# Substitutions in a helical minibinder against a Solanaceae NB-ARC protein

The binder covers a helix and neighbouring loops on an NB-ARC domain-containing protein from Solanaceae. This surface offers a leucine and a tyrosine for packing, several charged side chains, and exposed backbone for hydrogen bonding.

Target sequence: MLSDKLEDDIVQGIDDDLEIIVKRLTGSPSNLDIVTVSGMGGIGKTTLARKAYDHLTIRYHFDILAWVTISQEFRGRNVLLEALCCISKQTVSVYDGMDESELADLVQKNLKGRRYLVVVDDIWSRDVWDSMRGIFPNYNNGSRILLTTRETEVAIYVSTCRIIR

Starting minibinder, 69 residues: MSKKEVLEEIEELLKELIDKNKELRFAVEEAEEKGASPEIVKKSMKIVKEIRKTIKELIEAVQELEKLQ

Predicted structure:
Amino acid sequence: MLSDKLEDDIVQGIDDDLEIIVKRLTGSPSNLDIVTVSGMGGIGKTTLARKAYDHLTIRYHFDILAWVTISQEFRGRNVLLEALCCISKQTVSVYDGMDESELADLVQKNLKGRRYLVVVDDIWSRDVWDSMRGIFPNYNNGSRILLTTRETEVAIYVSTCRIIR
Amino acid sequence: MSKKEVLEEIEELLKELIDKNKELRFAVEEAEEKGASPEIVKKSMKIVKEIRKTIKELIEAVQELEKLQ
């Protein structure tokens, strides 16, 4: 039931919630799975996600770590650029002149065959999620998406969608 | 340094070591795909030197922790 799932995702204390998230991110299954942090108005969803992202267990477990923040003026190209810059350690200017299709292909090539964690911070609508979800390939290797949202509707929607590729 | 400060230093050195180990693995993967060019070999050797330095710092930090107990 979704309410039980949302209660499992609710933060009750930073250290306790961090332990839960780390276990979820490093555990089963092997398919690409989404861990969602929601329902925590003003309680530091971004802080909790940052602590997980910086955690030694997480840093060791995943081959690639990337952080993407969703702005209110969502552009698909900007999400791809942010992911690429995070993965490659390059500046945005390296990718000048590339269209969205070229950037998406490059993201997938960089992620190919590697266990990755992508944090998607502050996603605010179902439409935003639908437009970007296809970027993240399923290599059946325990890759994860950690998603923060202020919107309960988004959290519920994402939890009913599996990224199967 | 306090015990807390030494533990924090050890944690930071472990993060650094984890990151450098991944960097080395990626350099080896690049060498497998493109051939072991002089540039890739030089990059790999630089990373190995950095790993050795980090390990030395970790050893020193562990020794400092032992003195505090």

At the start, the binder engages through its first helix. Its E11, L14, K15 and I18 cover the patch formed by target L56, R59 and Y60, while its K22 hydrogen-bonds to the target backbone. Binder D19, R25 and E29 form salt bridges with target R59, D63 and R114, respectively.

All structures and changes in binding described here are computed, not measured. Each round is compared with the baseline, the best design up to that point.

## Round 1: K15→R and V28→I

No effect on affinity is expected from K15→R with V28→I. Binder R15 keeps the lysine's packing against target L56 and R59 and adds a hydrogen bond to the backbone of target D54. Its positive charge also lies near target R59, which may offset that gain. Binder position 28 makes no lasting contact in either form, and neither substitution is kept.

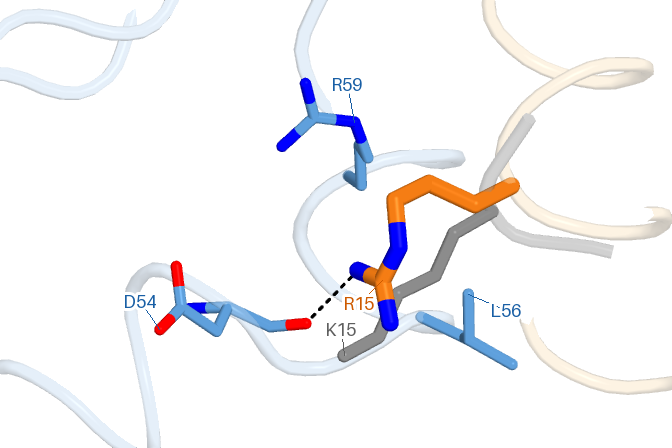
K15→R beside target D54, L56 and R59, with the old side chain in gray, the new one in orange and target residues in blue. Each close-up shows one of several predicted models, with close polar atoms joined by dashes; the description keeps to bonds found in a majority of the models.

## Round 2: I18→L, K22→W and F26→L

With I18→L, K22→W and F26→L, the binder is predicted to outperform the baseline. Binder W22 trades the lysine's backbone hydrogen bonds for broader packing across target D63, I64 and R114. Binder L18 still lies against target R59 and Y60, while the smaller L26 only grazes target I87 and R114.

The pose shifts, bringing binder K15 against target D54 and letting R52, on the binder's second helix, pack against target Y60 and hydrogen-bond to its backbone. No single substitution can be credited, and all three are carried forward.

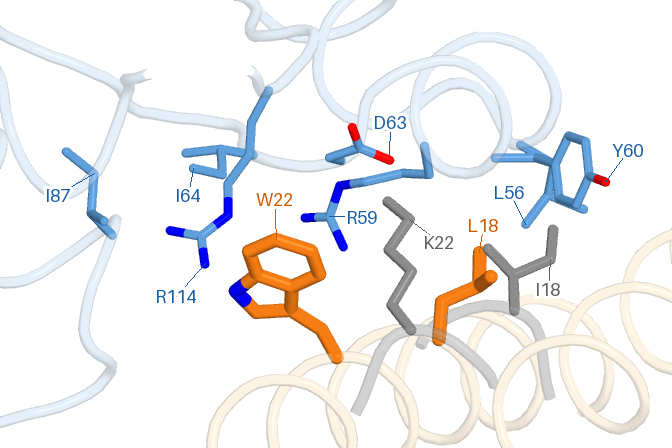
K22→W and I18→L, with target residues including R59, Y60, D63, I64 and R114.

## Round 3: K15→R and L18→I

When K15→R and L18→I enter the binder, predicted affinity rises. Binder K15 already hydrogen-bonds to the backbone of target D54 in this pose. Arginine keeps that bond and moves its packing from target D54 and L56 to R59. Binder I18 meets target R59 and Y60 as leucine does. Given round 1, the gain may reflect the isoleucine's shape or an arginine better suited to the shifted pose. Both are kept.

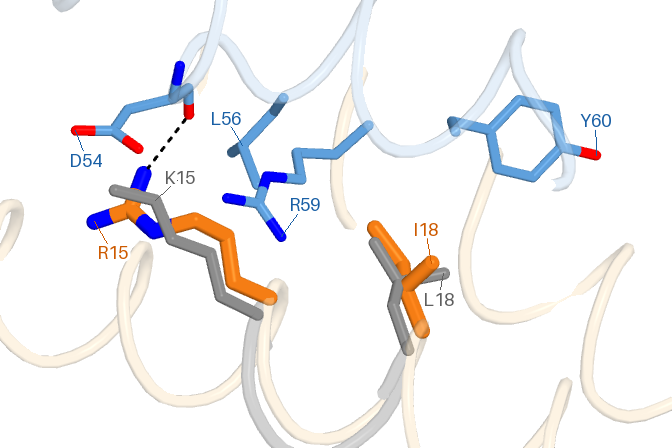
K15→R and L18→I beside target D54, L56, R59 and Y60.

## Round 4: W22→K

Introducing W22→K gives much looser predicted binding. Binder W22 rests against target D63 and R114, whereas the lysine variant cannot be placed reliably on the target. This baseline seems to depend on the broad indole surface, and it remains unchanged.

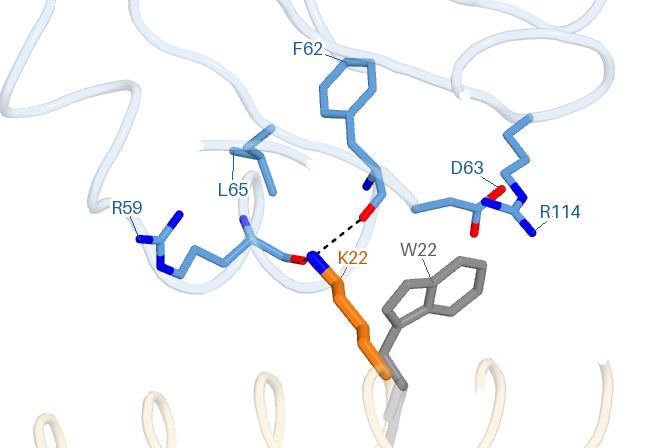
W22→K near target R59, F62, D63, L65 and R114.

## Round 5: E11→Q, L14→I and W22→K

With E11→Q, L14→I and W22→K engineered in, the target is expected to find the binder a tighter partner. Binder K22 hydrogen-bonds to the backbone of target R59 and F62 and lies against D63, a setting that suits its positively charged amine. Binder Q11 and I14 touch target L56 as their predecessors do. Elsewhere, binder L26 settles against target R114, while binder R15 and R52 approach the like charges of target R59 and R115.

Only Q11 and I14 separate this variant from that of round 4, so one or both account for the reversal, although their contacts do not show how. All three substitutions join the baseline.

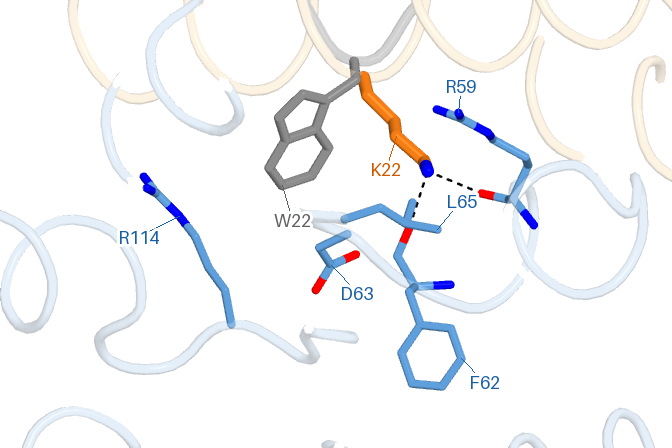
W22→K with target R59, F62, D63, L65 and R114.

## Round 6: R15→E and I18→L

Carrying R15→E and I18→L, the modelled complex appears less stable than the baseline. Glutamate removes the like-charge pairing with target R59, but it loses the hydrogen bond to the target D54 backbone and touches only L56. Binder L18 keeps the isoleucine's partners, while binder I55 loses target Y60. Donating a hydrogen bond may matter more at position 15 than matching charge, though the two substitutions are not separated. Both are dropped.

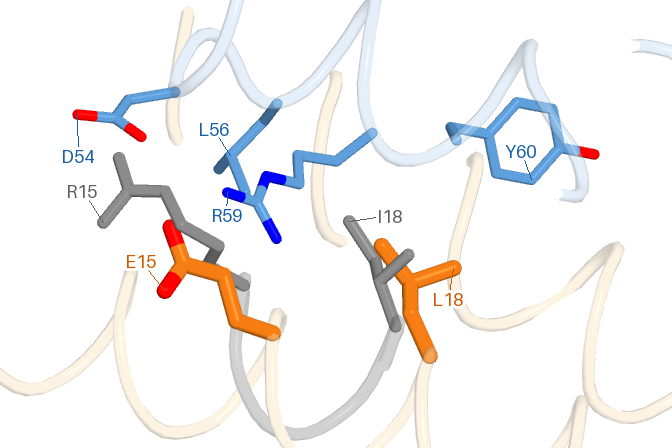
R15→E and I18→L beside target D54, L56, R59 and Y60.

## Round 7: R15→K, R52→E and K56→G

The predicted effect of R15→K, R52→E and K56→G on affinity is strongly detrimental. Binder K15 touches target L56 and R59 without bonding to D54. Binder E52 holds target Y60 only through its own backbone, and binder G56 has no side chain to cover the ring. Binder L26 also loses target R114. Uncovering the tyrosine plausibly contributes, and the baseline stands.

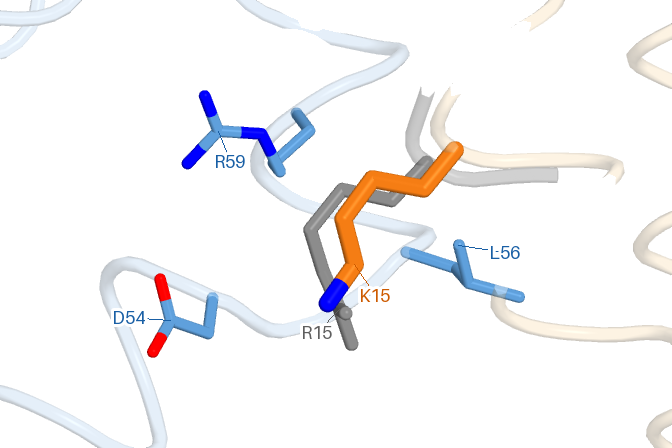
R15→K near target D54, L56 and R59.

## Round 8: I14→L and R15→K

With I14→L and R15→K, the binder is computed to underperform the baseline by a wide margin. Binder I14 ordinarily contacts target L56, and binder R15 engages target D54 and R59, but the variant has no dependable pose to compare. Branching at one position or guanidinium reach at the other may matter despite the similar chemistry. Neither substitution is kept.

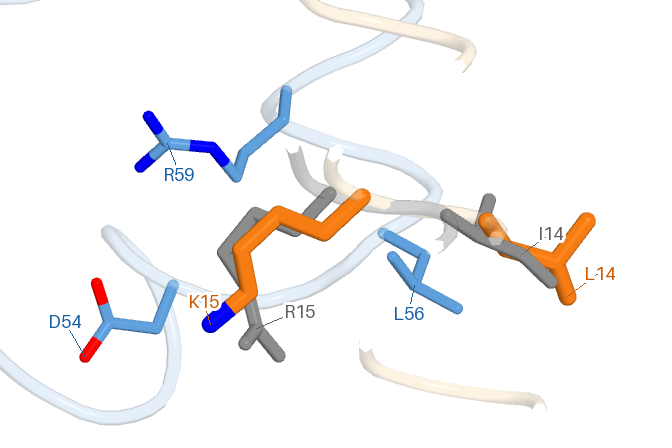
I14→L and R15→K beside target D54, L56 and R59.

## Round 9: D19→E, R25→H and R52→M

When D19→E, R25→H and R52→M are put in, predicted affinity falls sharply, and no trustworthy pose emerges. In the baseline, binder D19 forms a salt bridge with target R59, binder R52 bonds to the target Y60 backbone, and binder R25 only brushes target D63. A longer acid could misalign the bridge, and methionine cannot replace arginine as a donor. The set is discarded.

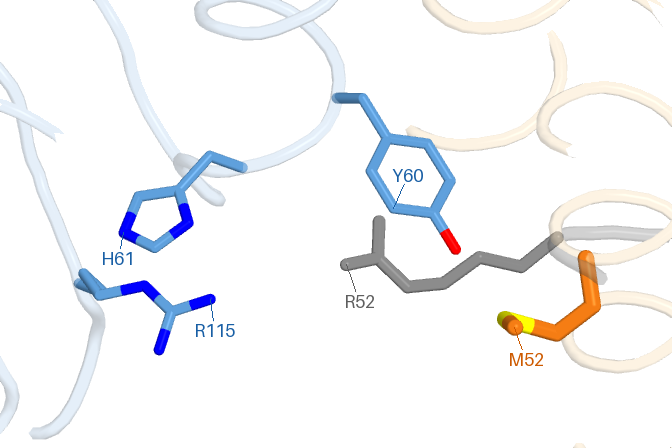
R52→M, with the variant laid onto the earlier design's pose, near target Y60, H61 and R115.

## Round 10: E8→K

Introducing E8→K leaves predicted binding about steady. Neither side chain at binder position 8 contacts the target consistently, which probably explains why the charge reversal is tolerated. Binder L26 loses its contact with target R114 at no evident cost. The baseline keeps E8.

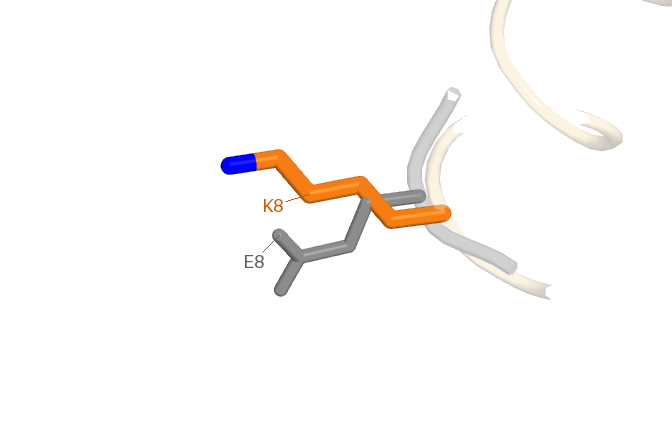
E8→K, with no target residue close enough to be drawn.

## Round 11: D19→M, L26→E and Q63→E

D19→M, L26→E and Q63→E are expected to make the binder a much looser partner. Its placement becomes uncertain, so only the old contacts offer clues. Methionine cannot keep binder D19's salt bridge to target R59. The glutamates replace binder L26, which rests against target R114, and binder Q63, which hydrogen-bonds to target T57. Any of these changes could contribute, and none is retained.

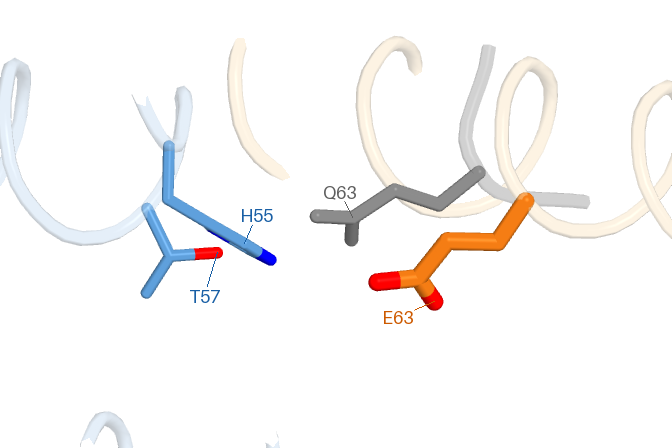
Q63→E beside target H55 and T57.

## Round 12: Q11→I, R15→I and R52→I

Carrying Q11→I, R15→I and R52→I, the computed complex appears far less stable and has no well-defined pose. Isoleucine might suit binder position 11, next to target L56, but its side chain cannot reproduce the arginines' hydrogen bonds to the backbone of target D54 and Y60. That is a plausible source of the loss, and the baseline stands.

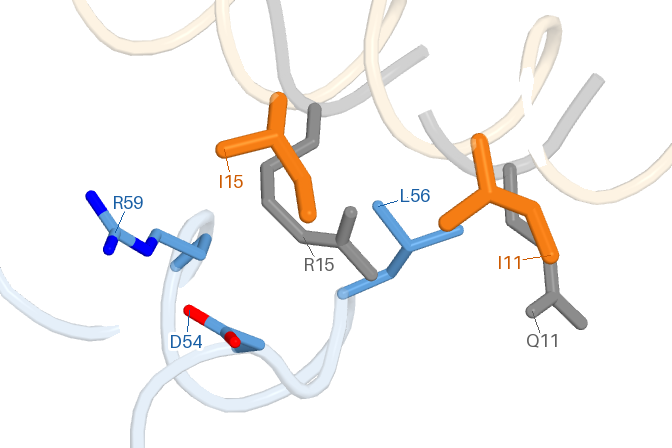
Q11→I and R15→I near target D54, L56 and R59.

## Round 13: K56→F

The effect of K56→F on predicted affinity is detrimental. Binder F56 packs against target Y60 as the lysine does, while binder L26 loses target R114. That same loss is tolerated in round 10, so the contacts do not explain the result. The lysine stays.

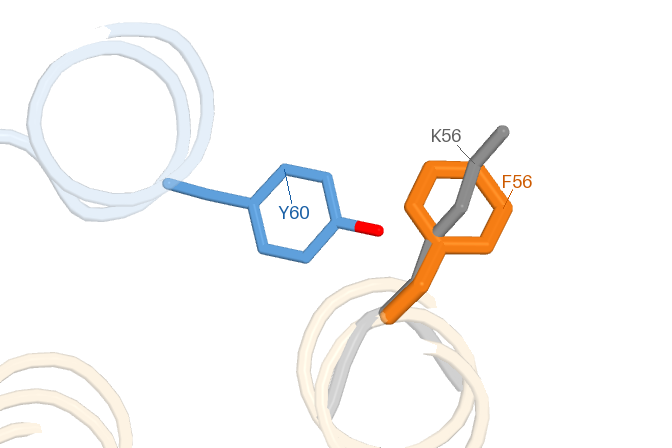
K56→F beside target Y60.

## Round 14: R52→K

With R52→K, the binder is predicted to underperform the baseline. Lysine preserves the packing against target Y60 but loses the hydrogen bond to its backbone. The like-charge approach to target R115 also disappears, which suggests that the bond is worth more than the repulsion costs. The arginine stays.

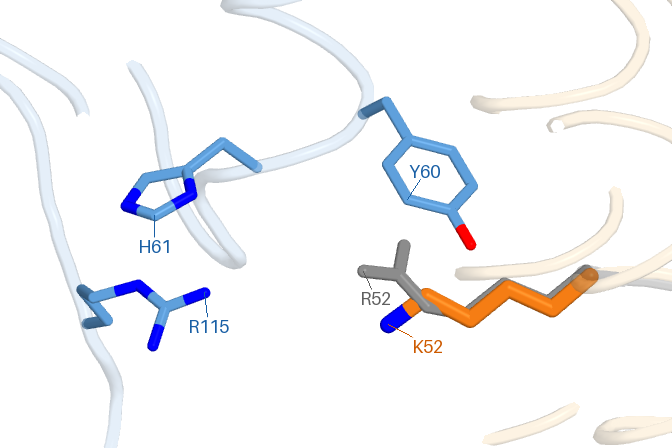
R52→K near target Y60, H61 and R115.

## Round 15: L26→F

When L26→F is put into the binder, predicted affinity rises. Leucine reaches only target R114, whereas phenylalanine spans target D63, I64 and R114, so the larger ring probably fills this patch better. Binder R15 also no longer holds its charge close to target R59. F26 is carried forward.

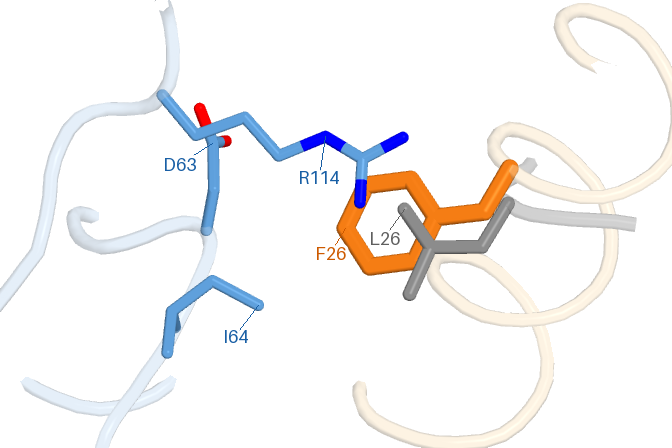
L26→F beside target D63, I64 and R114.

## Round 16: R15→K, K22→F and Q63→S

Introducing R15→K, K22→F and Q63→S gives much looser modelled binding. Binder K15 keeps the bond to the target D54 backbone but exchanges target R59 for L56. Binder F22 lies against target F62 and D63 without the lysine's backbone hydrogen bonds, and the shorter S63 loses target T57. These lost polar contacts are likely contributors, and the set is dropped.

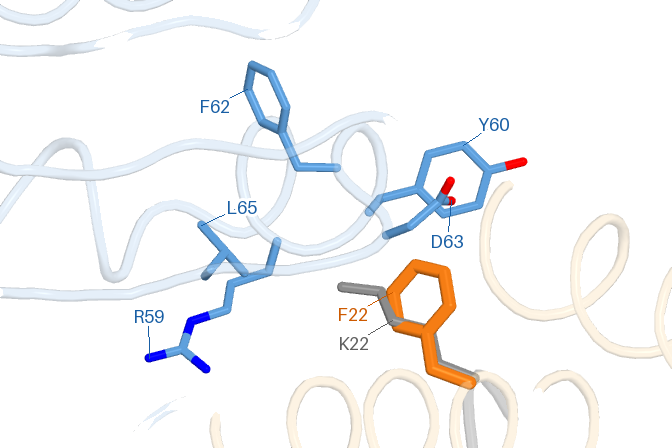
K22→F among target R59, Y60, F62, D63 and L65.

## The final design: E11→Q, L14→I and K15→R

The best design overall comes from round 15: MSKKEVLEEIQELIRELIDKNKELRFAVEEAEEKGASPEIVKKSMKIVKEIRKTIKELIEAVQELEKLQ

It is predicted to bind far better than the start, with a confidently modelled interface. Binder positions 18, 22 and 26 have returned to their original residues, leaving E11→Q, L14→I and K15→R as the net changes.

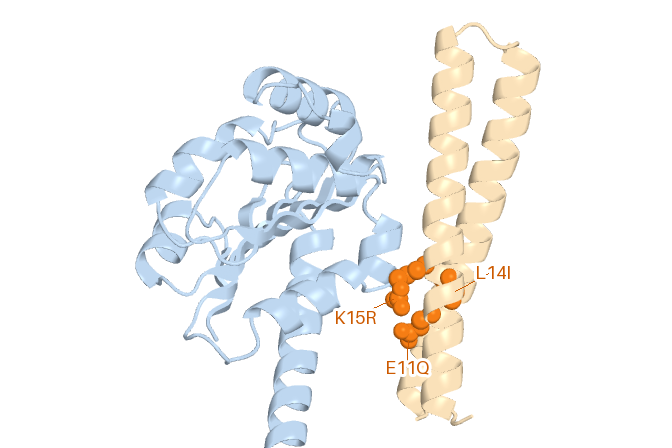
The final complex, with the target in pale blue, the binder in pale orange and side chains that differ from the start as orange spheres.

## What this target wants from a binder

The predictions favor long, positively charged donors that reach the target backbone: binder R15 to target D54, binder K22 to target R59 and F62, and binder R52 to target Y60. Position 22 depends on context, since lysine improves on the tryptophan baseline only when Q11 and I14 accompany it.

For packing, they favor binder Q11 and I14 against target L56, binder I18 and K56 against target Y60, and an aromatic F26 across target D63, I64 and R114. Binder D19 supplies an acid for target R59, and binder Q63 an amide for target T57, although neither is varied alone. The binder's R25 and E29 salt bridges and its I55 and I59 packing complete the modelled interface.

The predictions disfavor lysine at binder position 52 and phenylalanine at 56, along with combinations that replace R15, remove hydrogen bonds or uncover target Y60. In particular, they argue against giving up a backbone hydrogen bond to relieve a nearby like charge.